The target is a GGDEF domain-containing protein from Actinomycetota: MRGPEASVDSITDSVTGLPDGRVFSVVLDRKIALARRTLKPISIIYFELDEFDSFAPYVREHAMRSTSRVITNTVRESDTVCDLGDGVLVALLDDTSEAGAVWAADRVRNAHTDSPSRDIVTLSAGVACYPSHAMDPTDLLDAAKTACGSAKTHGPGRIEVAIEGDGF

The starting binder is a nanobody, numbered sequentially rather than by an antibody scheme: EVQLVESGGGLVKPGGSLRLSCAASGFTFGILATAWFRQAPGKEREFVSAINRRGSTAYADSVKGRFTISRDNAKNSLYLQMNSLRAEDTAVYYCAAMVQVSEADEKAYWGQGTLVTVSS

Structure prediction before any mutation:
Amino acid sequence: MRGPEASVDSITDSVTGLPDGRVFSVVLDRKIALARRTLKPISIIYFELDEFDSFAPYVREHAMRSTSRVITNTVRESDTVCDLGDGVLVALLDDTSEAGAVWAADRVRNAHTDSPSRDIVTLSAGVACYPSHAMDPTDLLDAAKTACGSAKTHGPGRIEVAIEGDGF
Amino acid sequence: EVQLVESGGGLVKPGGSLRLSCAASGFTFGILATAWFRQAPGKEREFVSAINRRGSTAYADSVKGRFTISRDNAKNSLYLQMNSLRAEDTAVYYCAAMVQVSEADEKAYWGQGTLVTVSS
Repeated sequence: MRGPEASVDSITDSVTGLPDGRVFSVVLDRKIALARRTLKPISIIYFELDEFDSFAPYVREHAMRSTSRVITNTVRESDTVCDLGDGVLVALLDDTSEAGAVWAADRVRNAHTDSPSRDIVTLSAGVACYPSHAMDPTDLLDAAKTACGSAKTHGPGRIEVAIEGDGF
Repeated sequence: EVQLVESGGGLVKPGGSLRLSCAASGFTFGILATAWFRQAPGKEREFVSAINRRGSTAYADSVKGRFTISRDNAKNSLYLQMNSLRAEDTAVYYCAAMVQVSEADEKAYWGQGTLVTVSS
């Protein structure tokens, strides 16, 4: 006998099976240190399920499982994907410039559109790239988050890139 | 051909100051970020400081508070002001840049280095 409370209990467990934000922070620190040595780009894609808090728990759970699967199937095995909670998933892409990150985010969005949740839950994304948009791990994640927030403001299901200044 | 040319190295006493310069030329697209690295004899090249398009900076812990990175976009130049120099700052200092080489791709370029010696 399964009821709504059993579904709620499942939501309080790790629904995606992905590493959490503490793991993400450690990996990001390490990757930035390596990228500095080799002067190689790395990118973050900050994904957020639109209107996540407005849905019933079982809808949230289904959307998280489906979206996490789409992301992990889209990015490379060497890339890192983490569940930050509250409808947020983050991908860290090695040796990946802005163009590559946008392409990956777009592939995730398109694959998400094919999922059973497409009519109910949309996916917004923000992209930020080391070193173009930020130089340290915390600022890089914040830049991607801010870009995602901007994407949500401009409409559901959008991908936006962090704002950068002039460079010559 | 992208060129990065460092200058300003030399011999200085402990506690002294030097200002390194790096002139960039030969790029078709913009420079996304610029950095200083250093390599002491027998050691691996290590990160010193960087500055990106937005003017955001990063510093190695060993140089924070003593070194200041800056750039002049009009002159395509990168600077490193090095104060309170110590013997362990002795190294060849390299300028590096991540340069956009096409609409979609970036590449790292390195200068030939300038020697800084901190000695009594």

All structures and binding outcomes here are computed predictions, not experimental measurements.

What happens when the nanobody takes p.Ile31Thr, p.Ile51Pro and p.Ala104Leu, one swap in each CDR loop? The result is a large predicted loss. Originally, Ile31 rests against target Phe168, Ile51 grazes target Met135, and the Ala104 backbone hydrogen-bonds to target Ser97. The variant cannot be placed reliably on the target. Proline may distort the CDR2 backbone, but any of the swaps could be responsible.

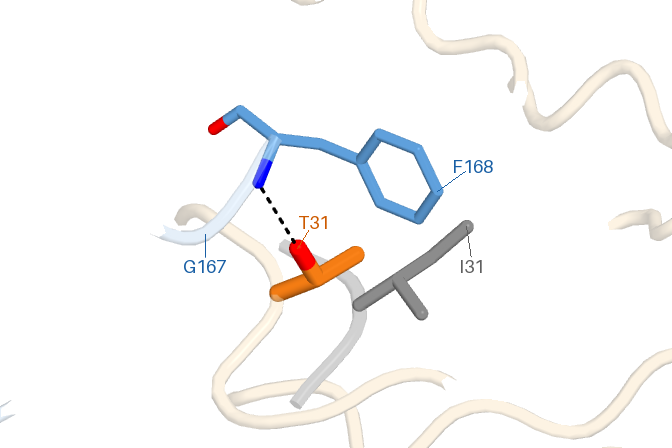
The p.Ile31Thr swap, with the old side chain gray, the new one orange, and target Gly167 and Phe168 blue. Here and below, any dashes link polar atoms that lie close in one sampled model; the text goes by what most predictions agree on, which may be fewer bonds.

How do two glutamines fare, p.Thr57Gln in CDR2 and p.Glu106Gln in CDR3? Predicted binding is essentially unchanged, so the starting design remains the running best. Position 57 gives up a faint contact with target Met135, while Gln106 settles closer against target Ser97. Elsewhere, binder Arg54 and Ser56 pick up target His133 and Met135, and binder Phe37 leaves target Leu39. These shifts may cancel out.

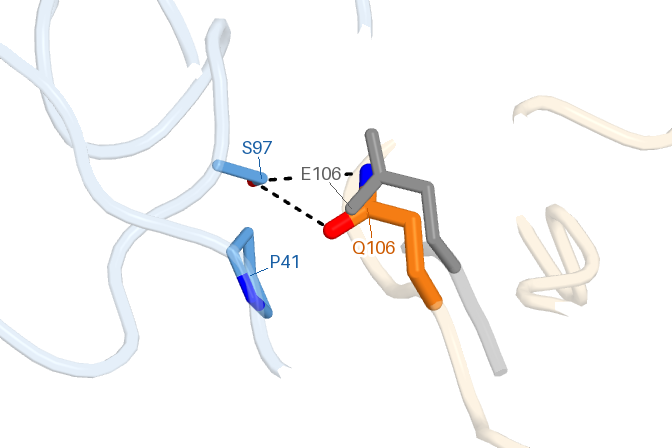
The p.Glu106Gln swap beside target Pro41 and Ser97.

What about p.Arg53His in CDR2 with p.Ala108Leu in CDR3? This pair is computed to be strongly unfavorable. Arg53 had formed a salt bridge with target Glu164 and lain along target Asp166 and Gly167, while Ala108 sat against target Leu39. No dependable complex emerges. Histidine, shorter and mostly neutral, may suit that acidic loop less well, or leucine may crowd its neighbor.

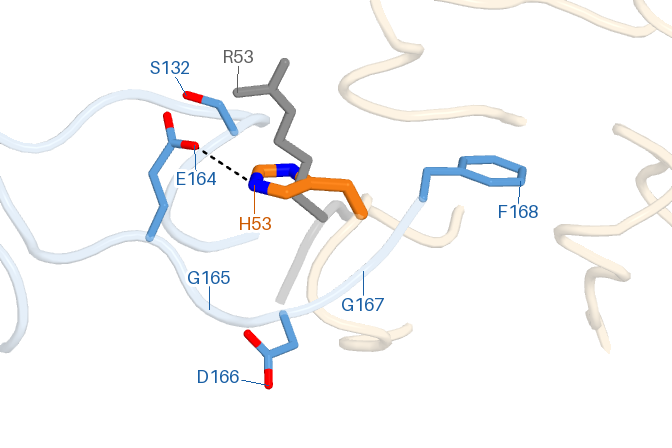
The p.Arg53His swap near target Glu164, Asp166 and Gly167.

What follows from changing adjacent CDR3 residues with p.Ala97Gln and p.Met98Tyr? A predicted loss follows. Binder Ala97 only brushes target Leu39, but Met98 nestles among target Leu39, Lys40, Pro41 and Pro131. A rigid aromatic ring may fit this largely nonpolar patch less well than flexible methionine, although the variant's placement is too uncertain to confirm that.

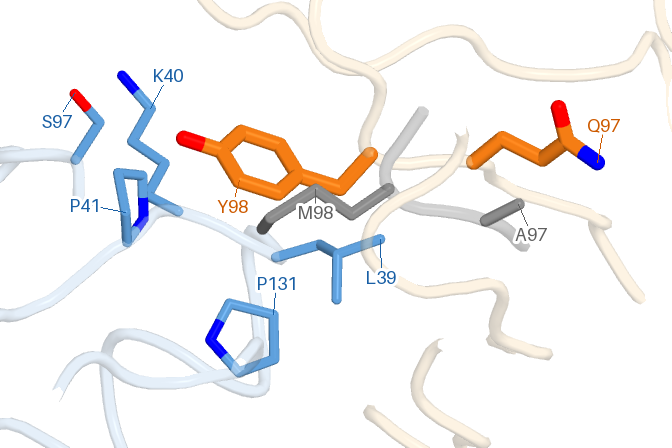
The p.Met98Tyr and p.Ala97Gln swaps with target Leu39, Lys40, Pro41 and Pro131.

Where do p.Ala33Arg in CDR1 and p.Thr57Ala in CDR2 lead? They lead to a large predicted loss, with no trustworthy binding geometry. Ala33 had leaned on target Pro131, whereas Thr57 hardly reached target Met135. Arginine is the likelier culprit, since it brings a long, charged side chain up to a nonpolar ring.

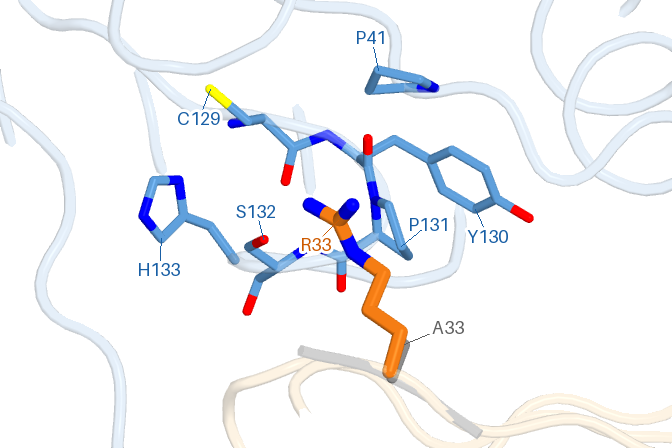
The p.Ala33Arg swap, overlaid on the earlier pose, near target Tyr130, Pro131 and Ser132.

How does the complex respond to p.Asn52Arg in CDR2 and p.Glu106Thr in CDR3? The combination is computed to be unfavorable. Asn52 had hydrogen-bonded to the target backbone at Pro131 and Ser132 and touched target Met135; Glu106 only skimmed target Pro41 and Ser97. The new contacts are unresolved, but arginine probably cannot reproduce the close bonds of a short amide.

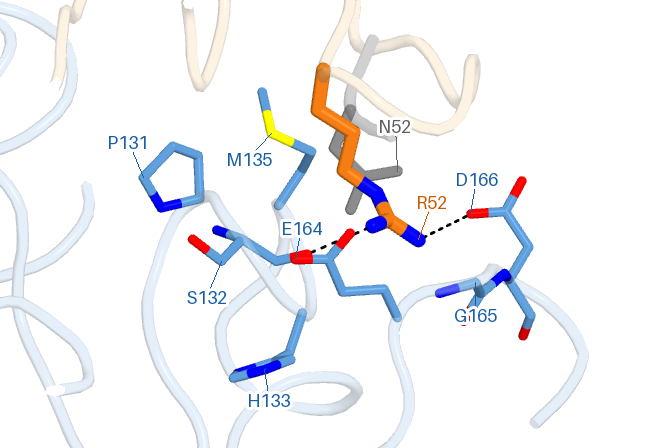
The p.Asn52Arg swap beside target Pro131, Ser132 and Met135.

What should we expect from p.Ile31Leu in CDR1 with p.Ile51Ser and p.Ala58Phe in CDR2? The predicted loss is large. Ile31 had met target Phe168, Ile51 and Ala58 lay at the fringe of target Met135, and Ala58 also grazed target Arg36. Without a credible new pose, these mostly light contacts do not explain so large a drop.

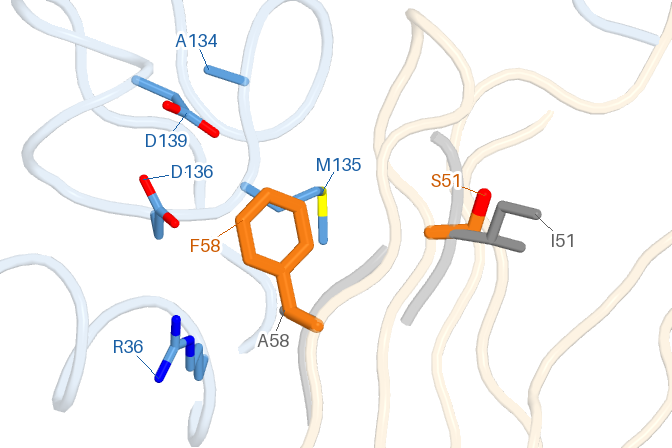
The p.Ala58Phe and p.Ile51Ser swaps, overlaid on the earlier pose, near target Arg36 and Met135.

And what of p.Leu32Ile in CDR1 with p.Thr57Asn in CDR2? They are computed to be about neutral and are not kept. Ile32 sits more snugly against target Ser132 than leucine did, but position 57 loses its marginal touch on target Met135, and binder Phe37 again leaves target Leu39. Thr57 appears to contribute little.

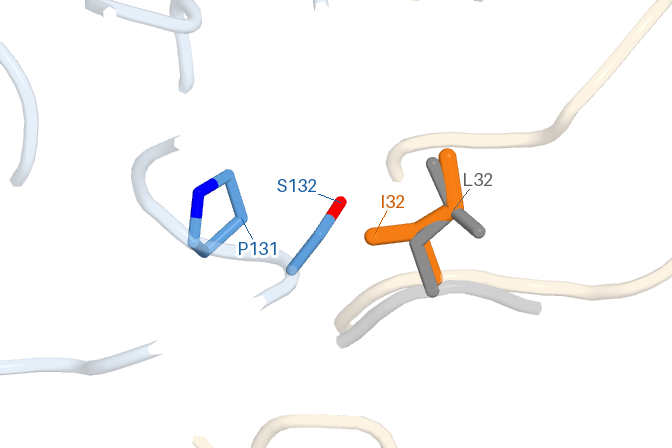
The p.Leu32Ile swap with target Pro131 and Ser132.

Which way do p.Ala33Val in CDR1 and p.Met98Gln in CDR3 move the design? They bring a predicted loss. Both original residues touch target Pro131, with Met98 also reaching target Leu39, Lys40 and Pro41. The variant finds no convincing placement. Glutamine is close to methionine in size, so burying its polar amide may be the cost, though valine's share is unknown.

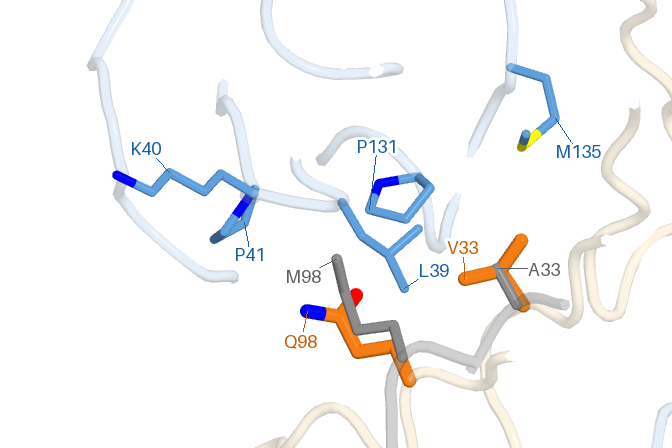
The p.Met98Gln and p.Ala33Val swaps near target Leu39, Pro41 and Pro131.

What comes of p.Ile31Leu, p.Thr57Met and p.Ala108Trp, spread across the three loops? This variant is computed to be strongly unfavorable. The original residues met target Phe168, Met135 (faintly) and Leu39, respectively, and their replacements cannot be located with confidence. Tryptophan may need more room beside target Leu39 than the site offers.

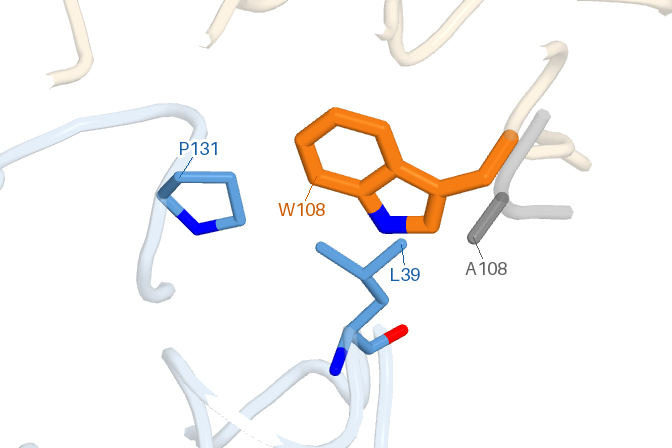
The p.Ala108Trp swap beside target Leu39 and Pro131.

How do two leucines fare, p.Ala33Leu in CDR1 and p.Met98Leu in CDR3? They give a large predicted gain, and this variant becomes the running best. Leu33 keeps target Pro131 and extends to Met135. Leu98 holds target Leu39, Pro41 and Pro131 while releasing Lys40. Binder Asn52 now also presses against target Pro131, although binder Phe37 loses target Arg36 and the Ala104 backbone loses its bond to target Ser97. A closer hydrophobic fit around target Pro131 plausibly outweighs those losses, but neither leucine can be credited alone.

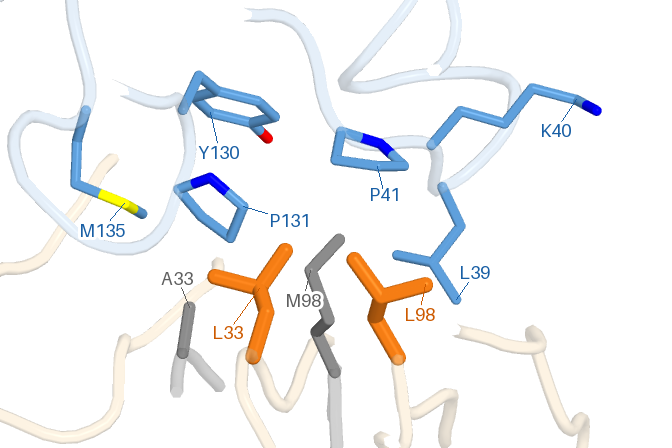
The p.Met98Leu and p.Ala33Leu swaps with target Leu39, Pro41, Pro131 and Met135.

On this background, what do p.Ala35Ile in CDR1 and p.Tyr109Trp in CDR3 do? They produce a large predicted loss. Ile35 makes fuller contact with target Leu39 than alanine did, but binder Leu98 loses target Pro41. Neither aromatic residue at position 109 engages the target consistently. Added bulk may be disturbing the neighboring fit, so a new contact need not mean progress.

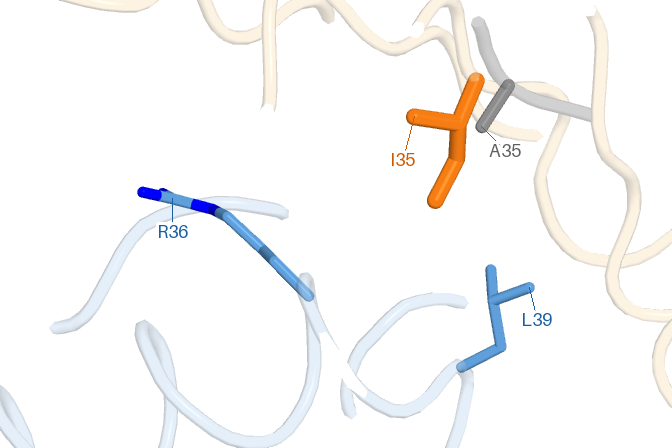
The p.Ala35Ile swap near target Arg36 and Leu39.

What if the three loops take p.Leu33Met, p.Gly55Met and p.Ala108Phe? The set is computed to be highly unfavorable and yields no reliable pose. Leu33 had spanned target Pro131 and Met135, Ala108 adjoined target Leu39, and Gly55 had no stable partner. Crowding at position 108 is again plausible, as is a poorer fit at 33 or the loss of glycine's backbone freedom.

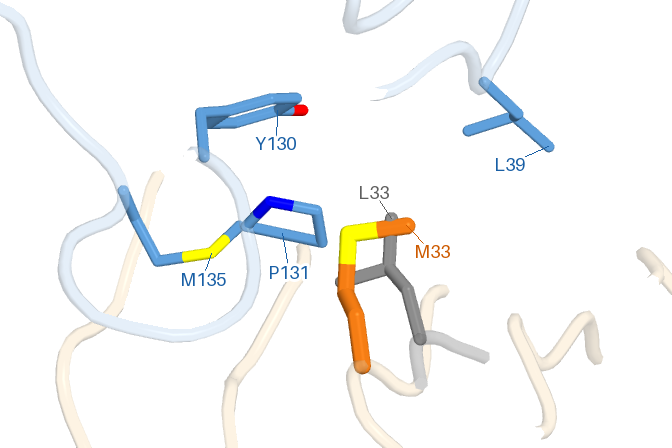
The p.Leu33Met swap beside target Pro131 and Met135.

How does p.Ile51Met in CDR2 combine with p.Leu98Tyr and p.Glu106Leu in CDR3? A large predicted loss results, and the arrangement becomes uncertain. In the running best, Ile51 scarcely meets target Met135, Leu98 fits against target Leu39, Pro41 and Pro131, and Glu106 hydrogen-bonds to target Ser97. A leucine side chain cannot make that bond, and tyrosine may again be the wrong shape at 98.

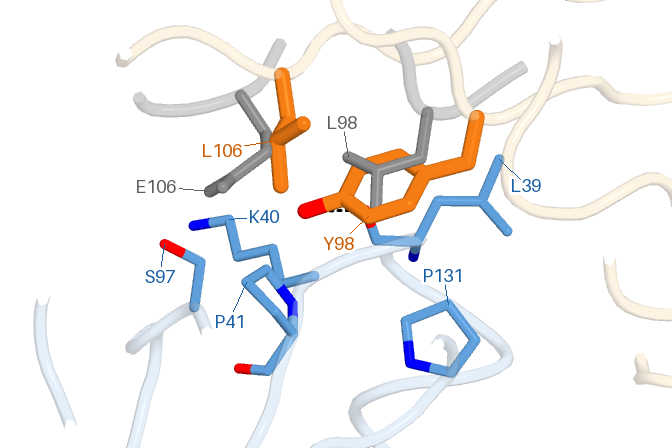
The p.Leu98Tyr and p.Glu106Leu swaps with target Leu39, Pro41, Ser97 and Pro131.

What is the effect of two histidines, p.Asn52His in CDR2 and p.Ala104His in CDR3? They are computed to be strongly unfavorable. Asn52 had bonded to the backbone of target Pro131 while resting against that residue and Met135; Ala104 just brushed target Ser97 and Ala99. No clear complex is predicted, but a ring at 52 may spoil the hydrogen-bond geometry.

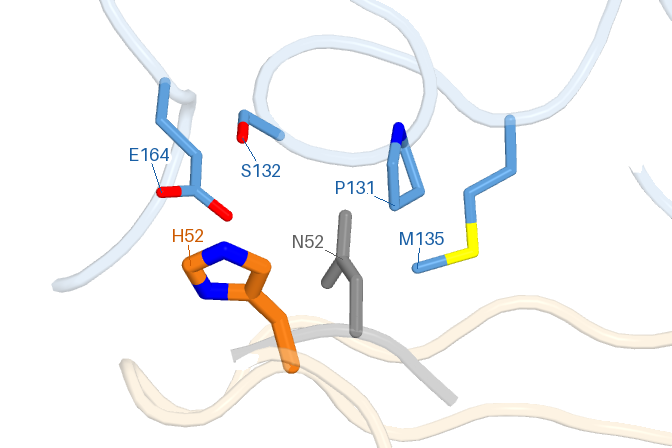
The p.Asn52His swap near target Pro131, Ser132 and Met135.

Where do we land with p.Arg54Lys in CDR2 plus p.Leu98Asn and p.Ala104Ile in CDR3? We get a large predicted loss and no dependable placement. Arg54 had a salt bridge to target Glu164, and Ala104 lay lightly against target Ser97 and Ala99. Lysine preserves the charge, so suspicion falls more on polar Asn98, which replaces the leucine facing target Leu39, Pro41 and Pro131.

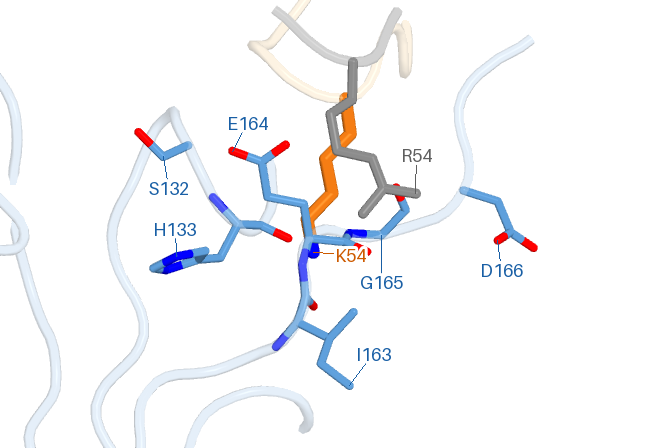
The p.Arg54Lys swap, overlaid on the earlier pose, near target Ile163, Glu164 and Gly165.

What about p.Thr34Leu, p.Arg54Leu and p.Ala104Phe, one in each loop? This is a predicted gain, and all three swaps join the running best. Phe104 lies against Ala99 and Gly100 in a target helix, where such small residues may leave room for a flat ring that reaches farther than alanine. Leu54 gives up the salt bridge but still touches target Glu164, so that charge pair appears dispensable here. Position 34 has no consistent target contact before or after. The new aromatic contact is a tempting explanation, but no variant isolates it.

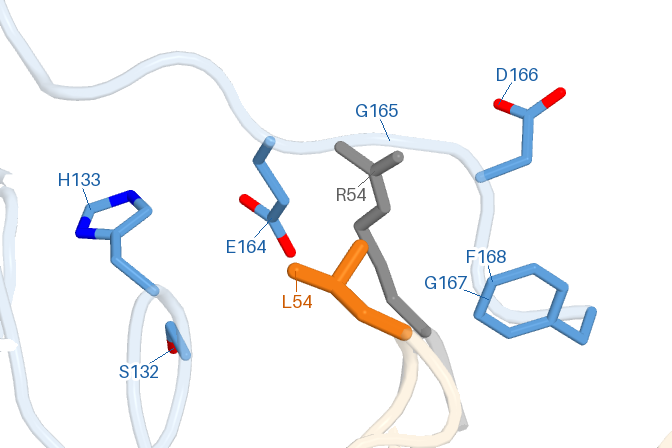
The p.Arg54Leu swap beside target Glu164, Gly165 and Asp166.

How do p.Ala50Tyr and p.Arg53Lys, both in CDR2, play out? They are computed to be strongly unfavorable. Where Ala50 only grazed target Met135, Tyr50 leans on target Met135 and Arg36 and hydrogen-bonds to the latter's backbone. Lys53 exchanges arginine's faint touch on target Phe168 for contact with Gly167 and a salt bridge to Glu164. Binder Phe47, however, loses target Arg36. Tyrosine may displace that framework contact, though the contacts alone do not explain the size of the loss.

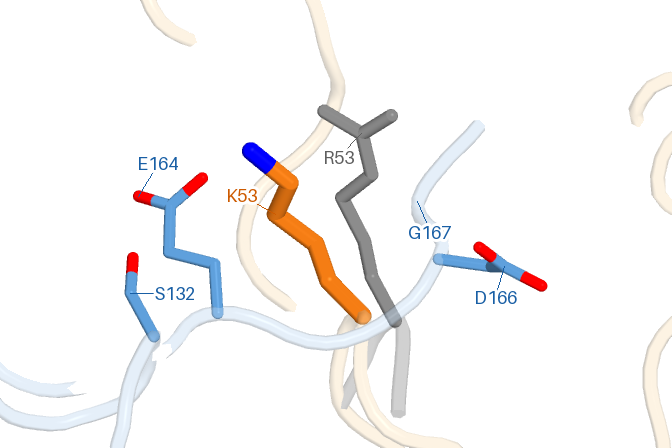
The p.Arg53Lys swap near target Glu164, Asp166 and Gly167.

The overall best design, a large predicted gain over the start, carries p.Ala33Leu, p.Thr34Leu, p.Arg54Leu, p.Met98Leu and p.Ala104Phe: EVQLVESGGGLVKPGGSLRLSCAASGFTFGILLLAWFRQAPGKEREFVSAINRLGSTAYADSVKGRFTISRDNAKNSLYLQMNSLRAEDTAVYYCAALVQVSEFDEKAYWGQGTLVTVSS

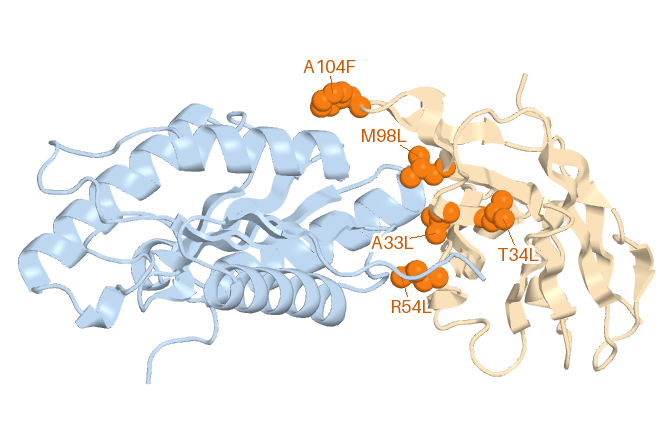
The whole final complex, with the target pale blue, the binder pale orange, and side chains that differ from the start as orange spheres.

What, then, does this target want from a binder? The predictions favor medium-sized hydrophobic side chains over target Leu39, Pro41, Pro131 and Met135, best supplied here by leucines at binder positions 33 and 98 together. In the confidently modelled final complex, binder Asn52 provides a short hydrogen-bonding side chain for the backbone of target Pro131, and binder Glu106 bonds to target Ser97, although a variant with glutamine there is about neutral. The framework aromatics Phe37, Phe47 and Trp110, with small Ala108, cover target Arg36, Arg37 and Leu39. Phenylalanine at binder position 104, facing target Ala99 and Gly100, is favored in company with binder Leu34 and Leu54.

The predictions disfavor variants with arginine at binder position 33, an amide or tyrosine at 98, or larger residues at 35, 50, 52 and 108. Each of those swaps came with others, so these warnings are inferences. Throughout, a good fit on the nonpolar patch seems to matter more to predicted binding than extra contacts or salt bridges.